# Designing a Minibinder Against an Rrf2 Family Transcriptional Regulator

The target is an Rrf2 family transcriptional regulator from Coriobacteriia.

Target sequence: MKLKASIDYGVRAMMYLAIKGGTCSSKEIAEHMDIPRDYLIQLGLKLRNAGLINARPGKNGGYTLAKEPSEVSIHQIVAAFEETYKDPRHPLTGKHVEDTIGGKVANANALISSSVDMFLGRITIQDLLDAGEQKEGKKEFFSRIQGE

Starting binder, the first baseline: DESEEVRREAESIEDRVEQVYSIIQFFLKVFGGSSSSSAKKLIRDAFKFYSYIKRARKAVKKLVRSA

A model of the two together, with the target as the first chain:
């Protein structure tokens, strides 16, 4: 599963659920957000395993948010799609904090990864809704997704 | 092997930079025409952070070449 597509489709799905506020079938989400249905089913499993949505099987089933939109960060969505839910231990906490070239590169990688995690952790689904809704409301958001 | 591990570490930085770029592209798609100050700030902050990460990547590439 490509991370770039998972981020795009995952954020779309989470925003849709936040806007609707209730239970939405995978078919409904896939059709409205232009997500391939098989891919959405895979996303749904990962989002559920990460505790971001609840899923109910069956013909009257679907997905609901498991957390408030203000409690769901982009970092949590990205992490749901990575095979490791938490970042590997950073070299700063391991044995390779040294003056060698390898140690310096590992330290830089750890700092960059932490910085990206913190940046993505500050942006919530509620922030995205607020940015969109203050202009024209929910209809324009759906139009931009479908018209793309 | 150490040289290969260093290259692998540098390549993982590329993945993180691409994550940030992907988020910016999503923001531009959804909010790019918005006059909202919160939408503008979201995009501006993301580009500022992306610039920082790109400079950090360049510094790492320089370190790798010095090996």
């Amino acid at each position: 599963m490509k991370l770039k597509a998972s981020i795009d489709y995952g954020v779309r799905a989470m925003m849709y659920l936040a806007i609707k506020g209730g239970t939405c079938s995978s078919k409904e989400i896939a059709e409205h957000m232009d997500i391939p249905r098989d891919y959405l089913i895979q996303l749904g499993l990962k989002l559920r395993n990460a505790g971001l949505i609840n899923a109910r099987p069956g013909k009257n089933g679907g997905y609901t948010l498991a957390k408030e939109p203000s409690e769901v960060s982009i970092h949590q969505i990205v992490a749901a799609f990575e095979e490791t839910y938490k970042d590997p231990r950073h070299p700063l906490t391991g044995k390779h904090v040294e003056d060698t070239i390898g140690g310096k590169v590992a330290n830089a990688n750890a700092l960059i990864s932490s910085s990206v995690d913190m940046f993505l952790g500050r942006i919530t689904i509620q922030d995205l809704l607020d940015a969109g809704e203050q202009k024209e409301g929910k209809k324009e958001f759906f139009s931009r997704i479908q018209g793309e | 092997d150490e040289s290969e591990e260093v290259r692998r570490e540098a390549e993982s930085i590329e993945d993180r930079v691409e994550q940030v770029y992907s988020i910016i592209q999503f923001f531009l798609k959804v909010f790019g025409g918005s006059s909202s100050s919160s939408a503008k700030k979201l995009i501006r902050d993301a580009f500022k952070f992306y610039s920082y990460i790109k400079r950090a990547r360049k510094a790492v590439k320089k370190l790798v070449r010095s090996a």

Every structure, contact and change in binding described here was computed, not measured in a laboratory.

1. The first candidate carries two mutations, F27Y in the binder's first helix and A46V in its second. Together they are predicted to be severely damaging, so the baseline stays as it was. In the baseline, F27 packs against the target's I74, I123 and L128, while A46 only brushes F119. In the candidate, neither new side chain can be placed with confidence. A likely reason is that tyrosine brings a polar hydroxyl to a greasy patch, though A46V may share the blame.

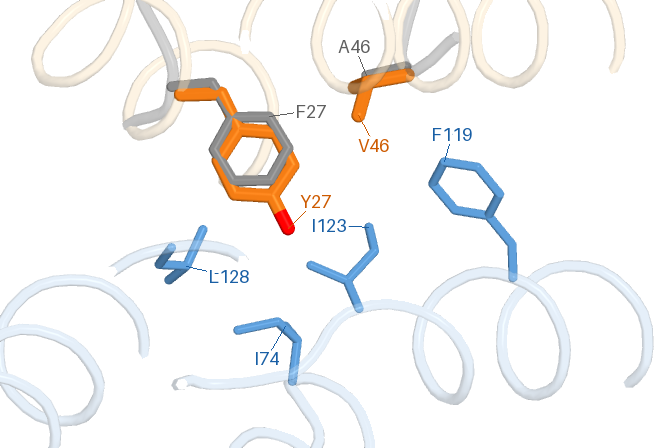
F27Y and A46V near the target's I74, F119, I123 and L128, with the old side chains in gray, the new ones in orange and the target's residues in blue. These views use one predicted model apiece and draw its polar contacts as dashes; the text goes by what most predictions agree on, which may be fewer bonds.

2. The next candidate combines F27L and V30L in the first helix with S38L and I53V in the second. Predicted affinity decreases greatly, and none of the four is kept. L27 merely grazes I123 and L128, and I74 is lost. L30 gives up V30's packing on F141 and its backbone hydrogen bond to R144. L38 still makes only light contact, now with D127 and A131, whereas V53 gains packing on I112. The binder's D45 also forms a salt bridge with R122, but this does not rescue the set. Leucine is smaller than phenylalanine and not aromatic, which may leave the patch around position 27 poorly filled.

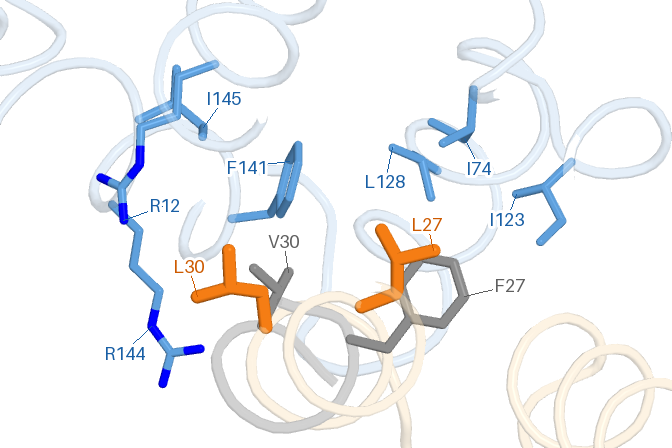
V30L and F27L near the target's R12, I74, I123, L128, F141, R144 and I145.

3. Here the mutations are S22E, in the first helix, and S36D, in the loop between the helices. Predicted binding is essentially unchanged, and the baseline is retained. Residue 22 packs on the target's K4 before and after. Residue 36 lightly touches A131 and Q134 in both versions, with D130 added in the candidate. The acid at 22 is near a lysine and the one at 36 near an aspartate, but no new salt bridge appears, which fits the flat result.

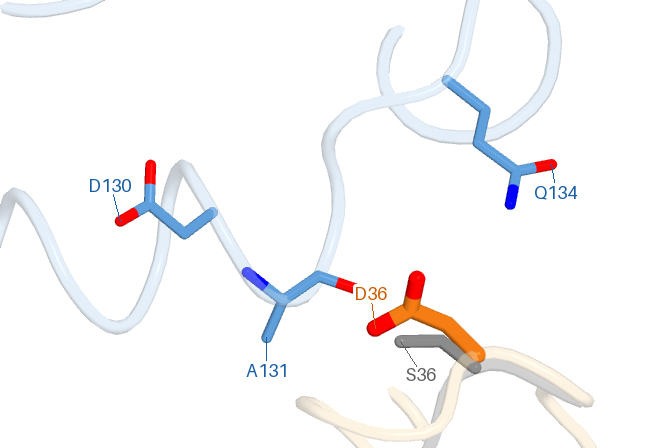
S36D near the target's D130, A131 and Q134.

4. This candidate joins G32P in the loop to A46L, F49L and L63Y in the second helix. The set is predicted to diminish binding, and the baseline does not change. Several contacts actually grow: P32 packs on R144, and L46 packs on F119, which A46 hardly reached. L49 keeps F49's neighbors S115, V116 and F119. Y63 holds K104 but trades V105 for I101, and the unmutated F27 loses I74. These contacts do not clearly explain the decline, and the four mutations cannot be separated.

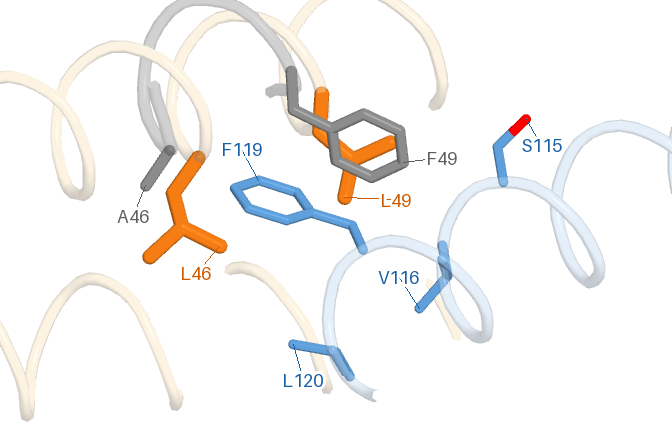
F49L and A46L near the target's S115, V116, F119 and L120.

5. F26Y in the first helix is paired with Y52M in the second. The pair is predicted to destabilize the complex, so neither mutation is carried forward. F26 packs on D8, V11 and M15; Y26 keeps the first two but exchanges M15 for L3. M52 loses the faint contact that Y52 had with S115. Nearby, Y21 gains M1 and S22 gains L3, while Q19 loses L3 and F27 loses I74. The added hydroxyl may suit the hydrophobic side of this site less well than plain phenylalanine, but Y52M could also contribute.

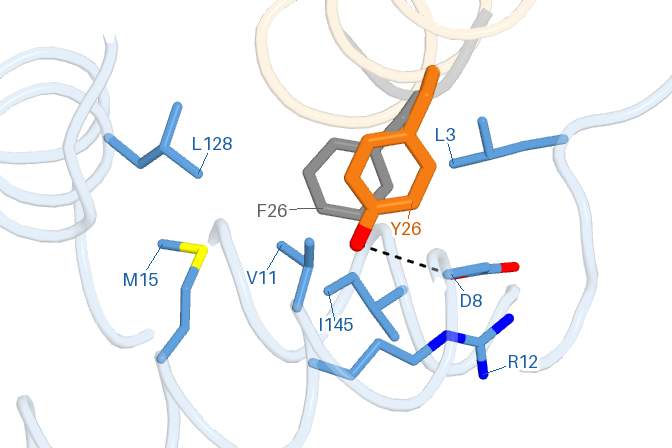
F26Y near the target's L3, D8, V11, R12, M15, L128 and I145.

6. The mutations in this candidate are R16G, midway along the first helix, and L63F, near the end of the second. Predicted affinity falls sharply, leaving the baseline in place. R16 forms salt bridges with E82 and D117, hydrogen-bonds to the backbone of S113 and packs on V116. G16 retains only a glancing contact with V116. F63 keeps V105 but loses K104. The probable main cost is the missing positive charge between two target acids, although L63F was not tested apart from it.

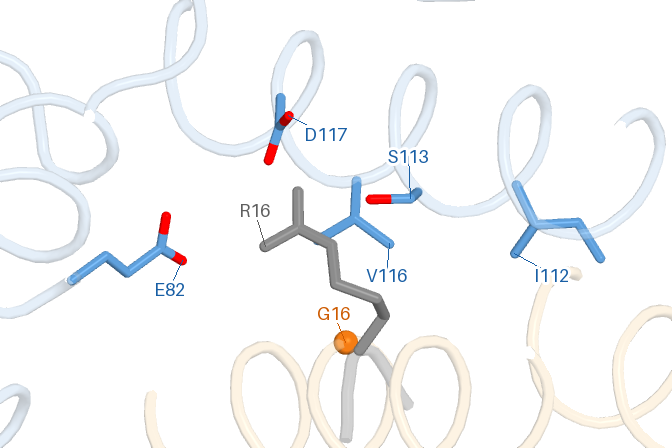
R16G near the target's E82, I112, S113, V116 and D117.

7. Two first-helix mutations come next: E5R, near the start, and V30L, near the end. Predicted binding is improved, and this candidate becomes the new baseline, carrying both. E5 had no lasting contact with the target, whereas R5 forms a salt bridge with E98 and packs on G102. L30 exchanges V30's contacts with F141 and R144 for packing on M15. The binder's E2 also gains a hydrogen bond to T100. Placing a positive charge by the acidic E98 plausibly helps, but the gain belongs to the pair.

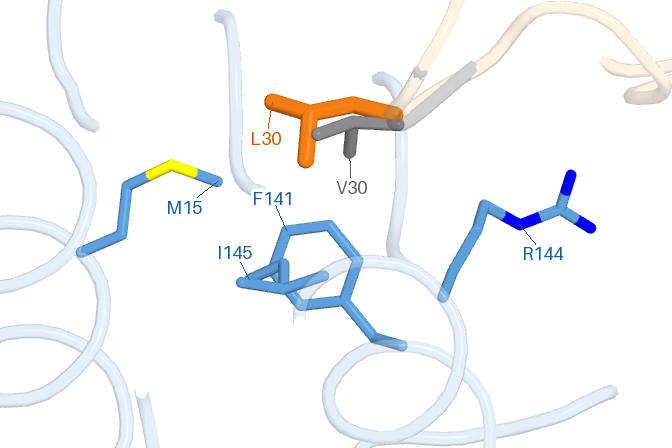
V30L near the target's M15, F141, R144 and I145.

8. Built on that new baseline, this candidate has E2F and V20A in the first helix, D45E in the second and A67Y at the chain's end. The combination is predicted to be strongly damaging and is dropped. E2 hydrogen-bonds to T100 and to the backbone of I101 and G102; F2 only packs on G102. A20 loses V20's contact with V116. Position 45 still just skims F119, and position 67 still packs on I101. Phenylalanine cannot replace the hydrogen bonds of a carboxylate, and alanine is smaller than valine, so either loss could matter.

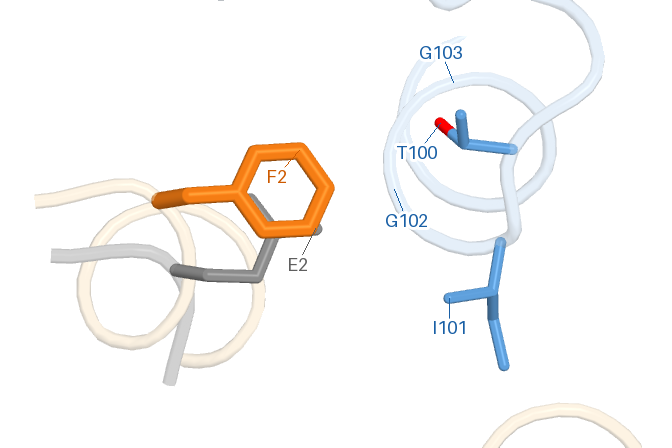
E2F near the target's T100, I101, G102 and G103.

9. E9N, S12Q and R16K, all in the first helix, are joined by F49N in the second. As a set they are predicted to boost binding, and all four enter the new baseline. N9 keeps V105, A106 and its hydrogen bond to N109, then adds Y85 and a hydrogen bond to D87. Q12 keeps its bond to N109 and also packs on Y85. K16 has salt bridges with E82 and D117, where R16 in the previous baseline had only the first. N49 gives up V116 but hydrogen-bonds to S115 and its backbone. R5 now also pairs with D87. Removing the negative charge of E9 beside D87 may be favorable, but no single mutation can be credited.

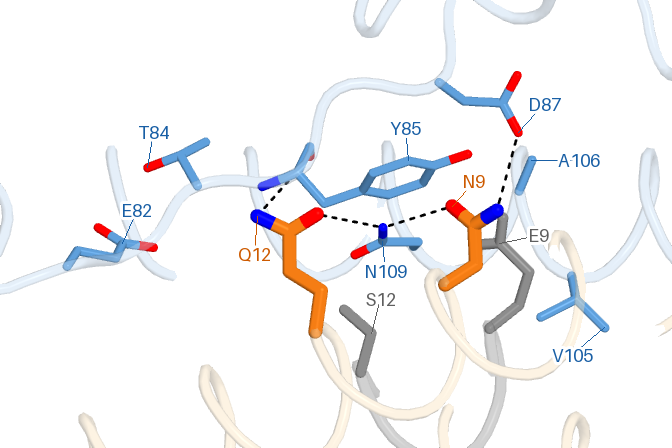
E9N and S12Q near the target's E82, T84, Y85, D87, V105, A106 and N109.

10. With trial 9's candidate as the baseline, S36Y in the loop is tested alongside A39Y at the start of the second helix. Predicted binding is greatly reduced, and both are discarded. S36 hydrogen-bonds to the backbone of A131 and packs on Q134. Y36 instead bonds to the backbone of Q134 and K135 and packs on both residues. Y39 loses even A39's slight touch on A131, while F27 loses I74 and S38 loses A131. Two bulky side chains in place of small ones may disturb this end of the interface.

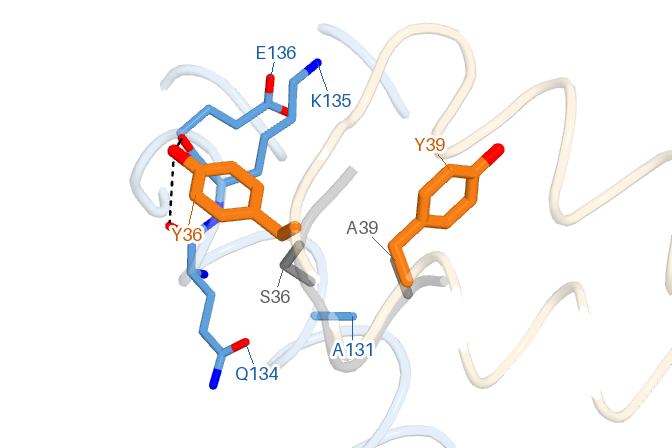
S36Y and A39Y near the target's A131, Q134, K135 and E136.

11. Q25M lies in the first helix and Y52H in the second. They are predicted to be tolerated, with no meaningful change in binding, and the baseline stands. Q25 packs on L3, but M25 has no lasting contact. Y52 packs on S115, which H52 only grazes. Meanwhile, Q12 swaps its hydrogen bond to N109 for one to E82. The small losses suggest that neither original side chain is critical, though opposing effects could be hidden in the pair.

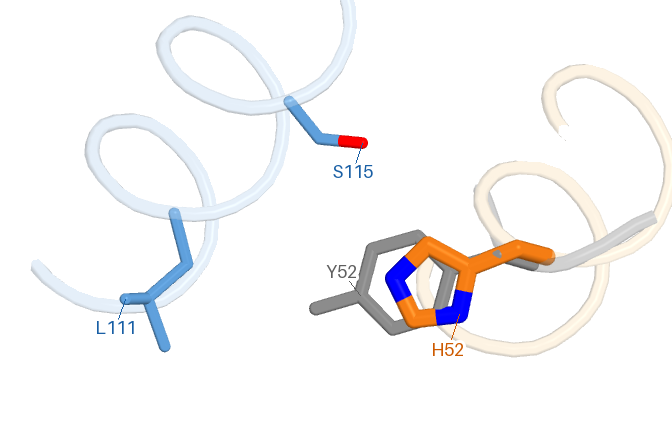
Y52H near the target's L111 and S115.

12. This candidate changes F27V in the first helix and A39M in the second. The pair is predicted to destabilize the complex badly, so the baseline is kept. V27 barely meets I123 and loses both I74 and L128. M39 makes no more of A131 than A39 did. Q19 and I23 each lose I7, and F26 trades M15 for L3. Valine is much smaller than phenylalanine, a likely reason for the weak contact at 27, but A39M remains a possible contributor.

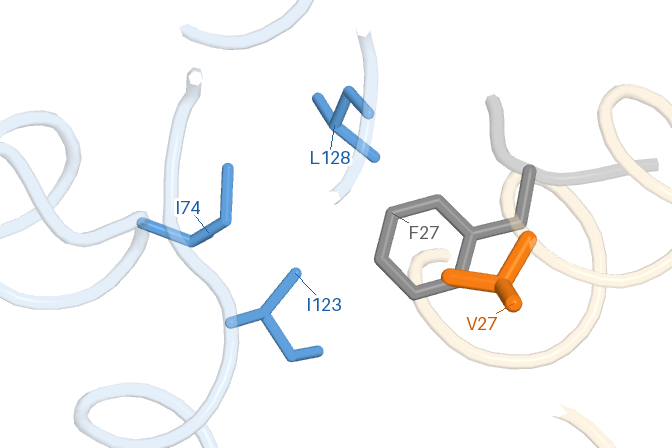
F27V near the target's I74, I123 and L128.

13. The first-helix mutations Q19R and I23M are tested together. Predicted affinity decreases, and neither is adopted. Q19 packs on K4, I7 and V78 and hydrogen-bonds to E82. R19 forms a salt bridge with E82 but keeps only V78 of the packing. M23 retains I74 and L120 but loses I7. Farther along, R5 loses its salt bridge with D87. Arginine suits E82 by charge but not the nearby K4, which may offset the gain.

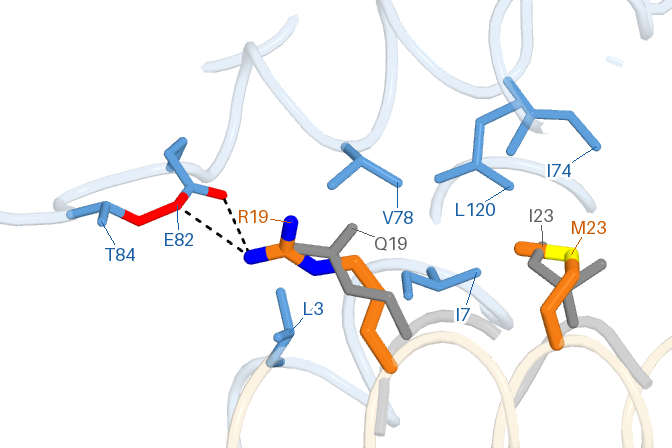
Q19R and I23M near the target's L3, I7, I74, V78, E82, T84 and L120.

14. Four first-helix mutations are combined: N9H, K16Y, Y21K and F31L. They are predicted to be highly damaging as a group, and the baseline is unaltered. H9 preserves N9's contacts and adds packing on D87. Y16 still packs around S113 and V116 but loses the salt bridges with E82 and D117. K21 loses Y21's contacts with M1 and L3, and L31 keeps only A131 from F31's group of L128, A131 and G132. The lost charge at 16 is one plausible cause among several.

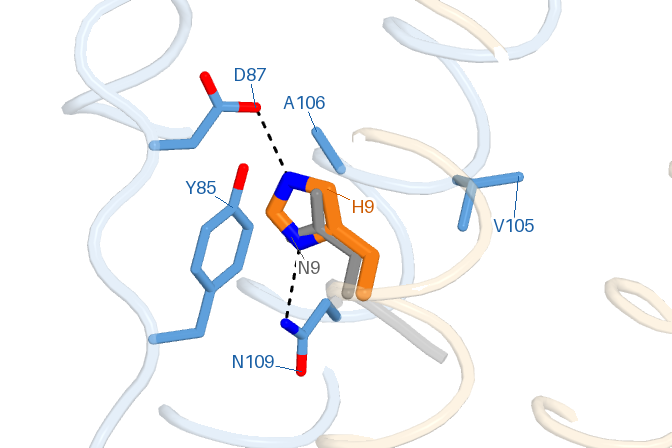
N9H near the target's Y85, D87, V105, A106 and N109.

15. V20A and Y21K are neighbors in the first helix. Predicted binding is reduced by a wide margin, and the baseline remains. A20 no longer reaches V116, and K21 no longer packs on M1 or L3. R5 also loses its salt bridge with D87, while D45 gains packing on F119. Both mutations remove hydrophobic contact, which probably accounts for much of the loss, though their shares are unknown.

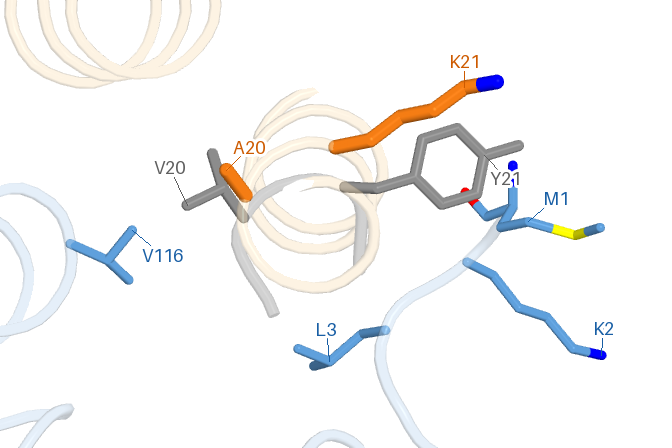
Y21K and V20A near the target's M1, K2, L3 and V116.

16. E2Q, at the start of the first helix, accompanies D15E farther along it. The predicted effect is neutral, so the baseline is left alone. Q2 keeps the hydrogen bond to the backbone of G102 but loses E2's salt bridge with R89, as expected for a neutral side chain. E15 loses D15's salt bridge with K4 and lightly touches L3 and E83. V6 gains V105 and E18 gains L3, which may compensate.

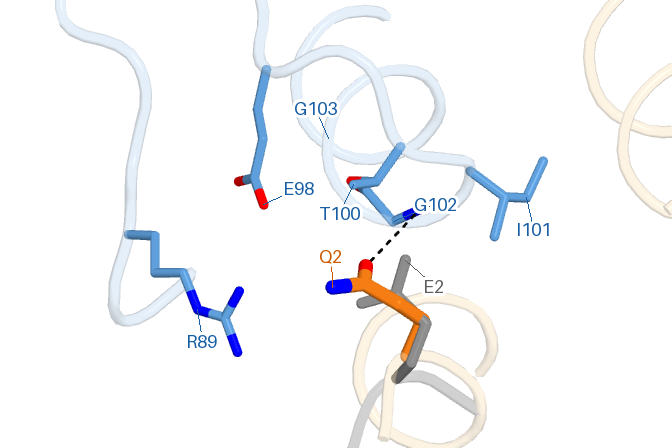
E2Q near the target's R89, E98, T100, I101, G102 and G103.

17. R8S and F27L in the first helix are combined with L42A and Y50H in the second. The set is predicted to be extremely unfavorable, and the baseline is not replaced. S8 loses R8's packing on Y85, L27 keeps only I123, and A42 loses L42's contact with I123. H50 loses a faint touch on M1. The binder also shifts in its modelled position, and R5 loses D87. Smaller side chains at 27 and 42 may leave the area around I123 underfilled.

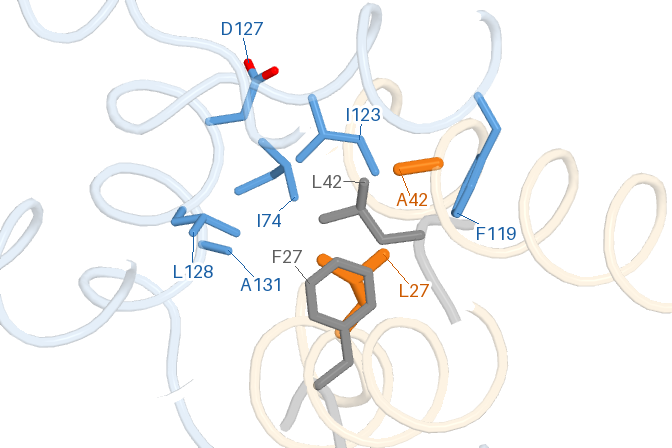
F27L and L42A near the target's I74, F119, I123, D127, L128 and A131.

The overall best is the candidate from trial 9, which carries E5R, E9N, S12Q, R16K, V30L and F49N. Its predicted binding is far better than that of the starting design.

Final binder: DESERVRRNAEQIEDKVEQVYSIIQFFLKLFGGSSSSSAKKLIRDAFKNYSYIKRARKAVKKLVRSA

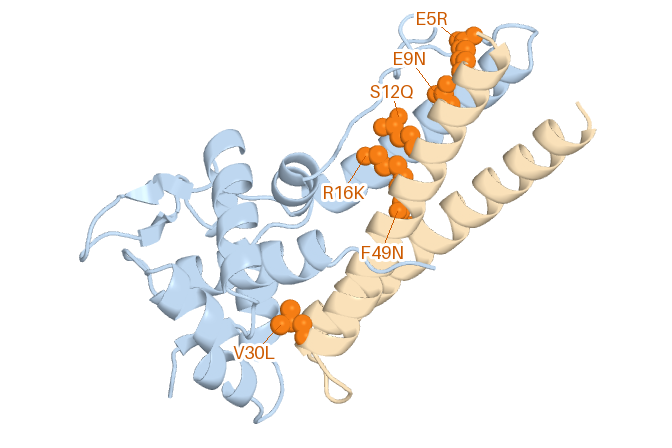
The whole final complex, with the target in pale blue, the binder in pale orange and the side chains that differ from the start as orange spheres.

What does this target want from a binder? The predictions favor a first helix that is greasy where it meets hydrophobic residues and charged where it meets acids. Because every trial combined mutations, these lessons describe patterns, not isolated effects.

Position 27 is the most consistent case. Phenylalanine packs on the target's I74, I123 and L128, and every set replacing it with tyrosine, leucine or valine fares much worse. Phenylalanine at 26, valine at 20 and tyrosine at 21 also look worth keeping.

Position 16 favors a positive charge near E82 and D117: lysine appears in the best design, while sets with glycine or tyrosine fare far worse. Arginine at 5 can pair with D87 and E98. Asparagine at 9 and glutamine at 12 suit the polar surface around Y85, D87 and N109, and asparagine at 49 can hydrogen-bond to S115. These came in successful sets, so their separate worth is unknown.

Some positions seem more forgiving. Pairs containing glutamate at 22, aspartate at 36, methionine at 25, histidine at 52, glutamine at 2 or glutamate at 15 leave predicted binding about level.

The predictions advise against shrinking or adding polarity to the side chain at 27, removing the positive charge at 16, and trimming valine 20. They also urge caution with large side chains at 36 and 39. More contact alone is no guarantee, as trial 4 shows.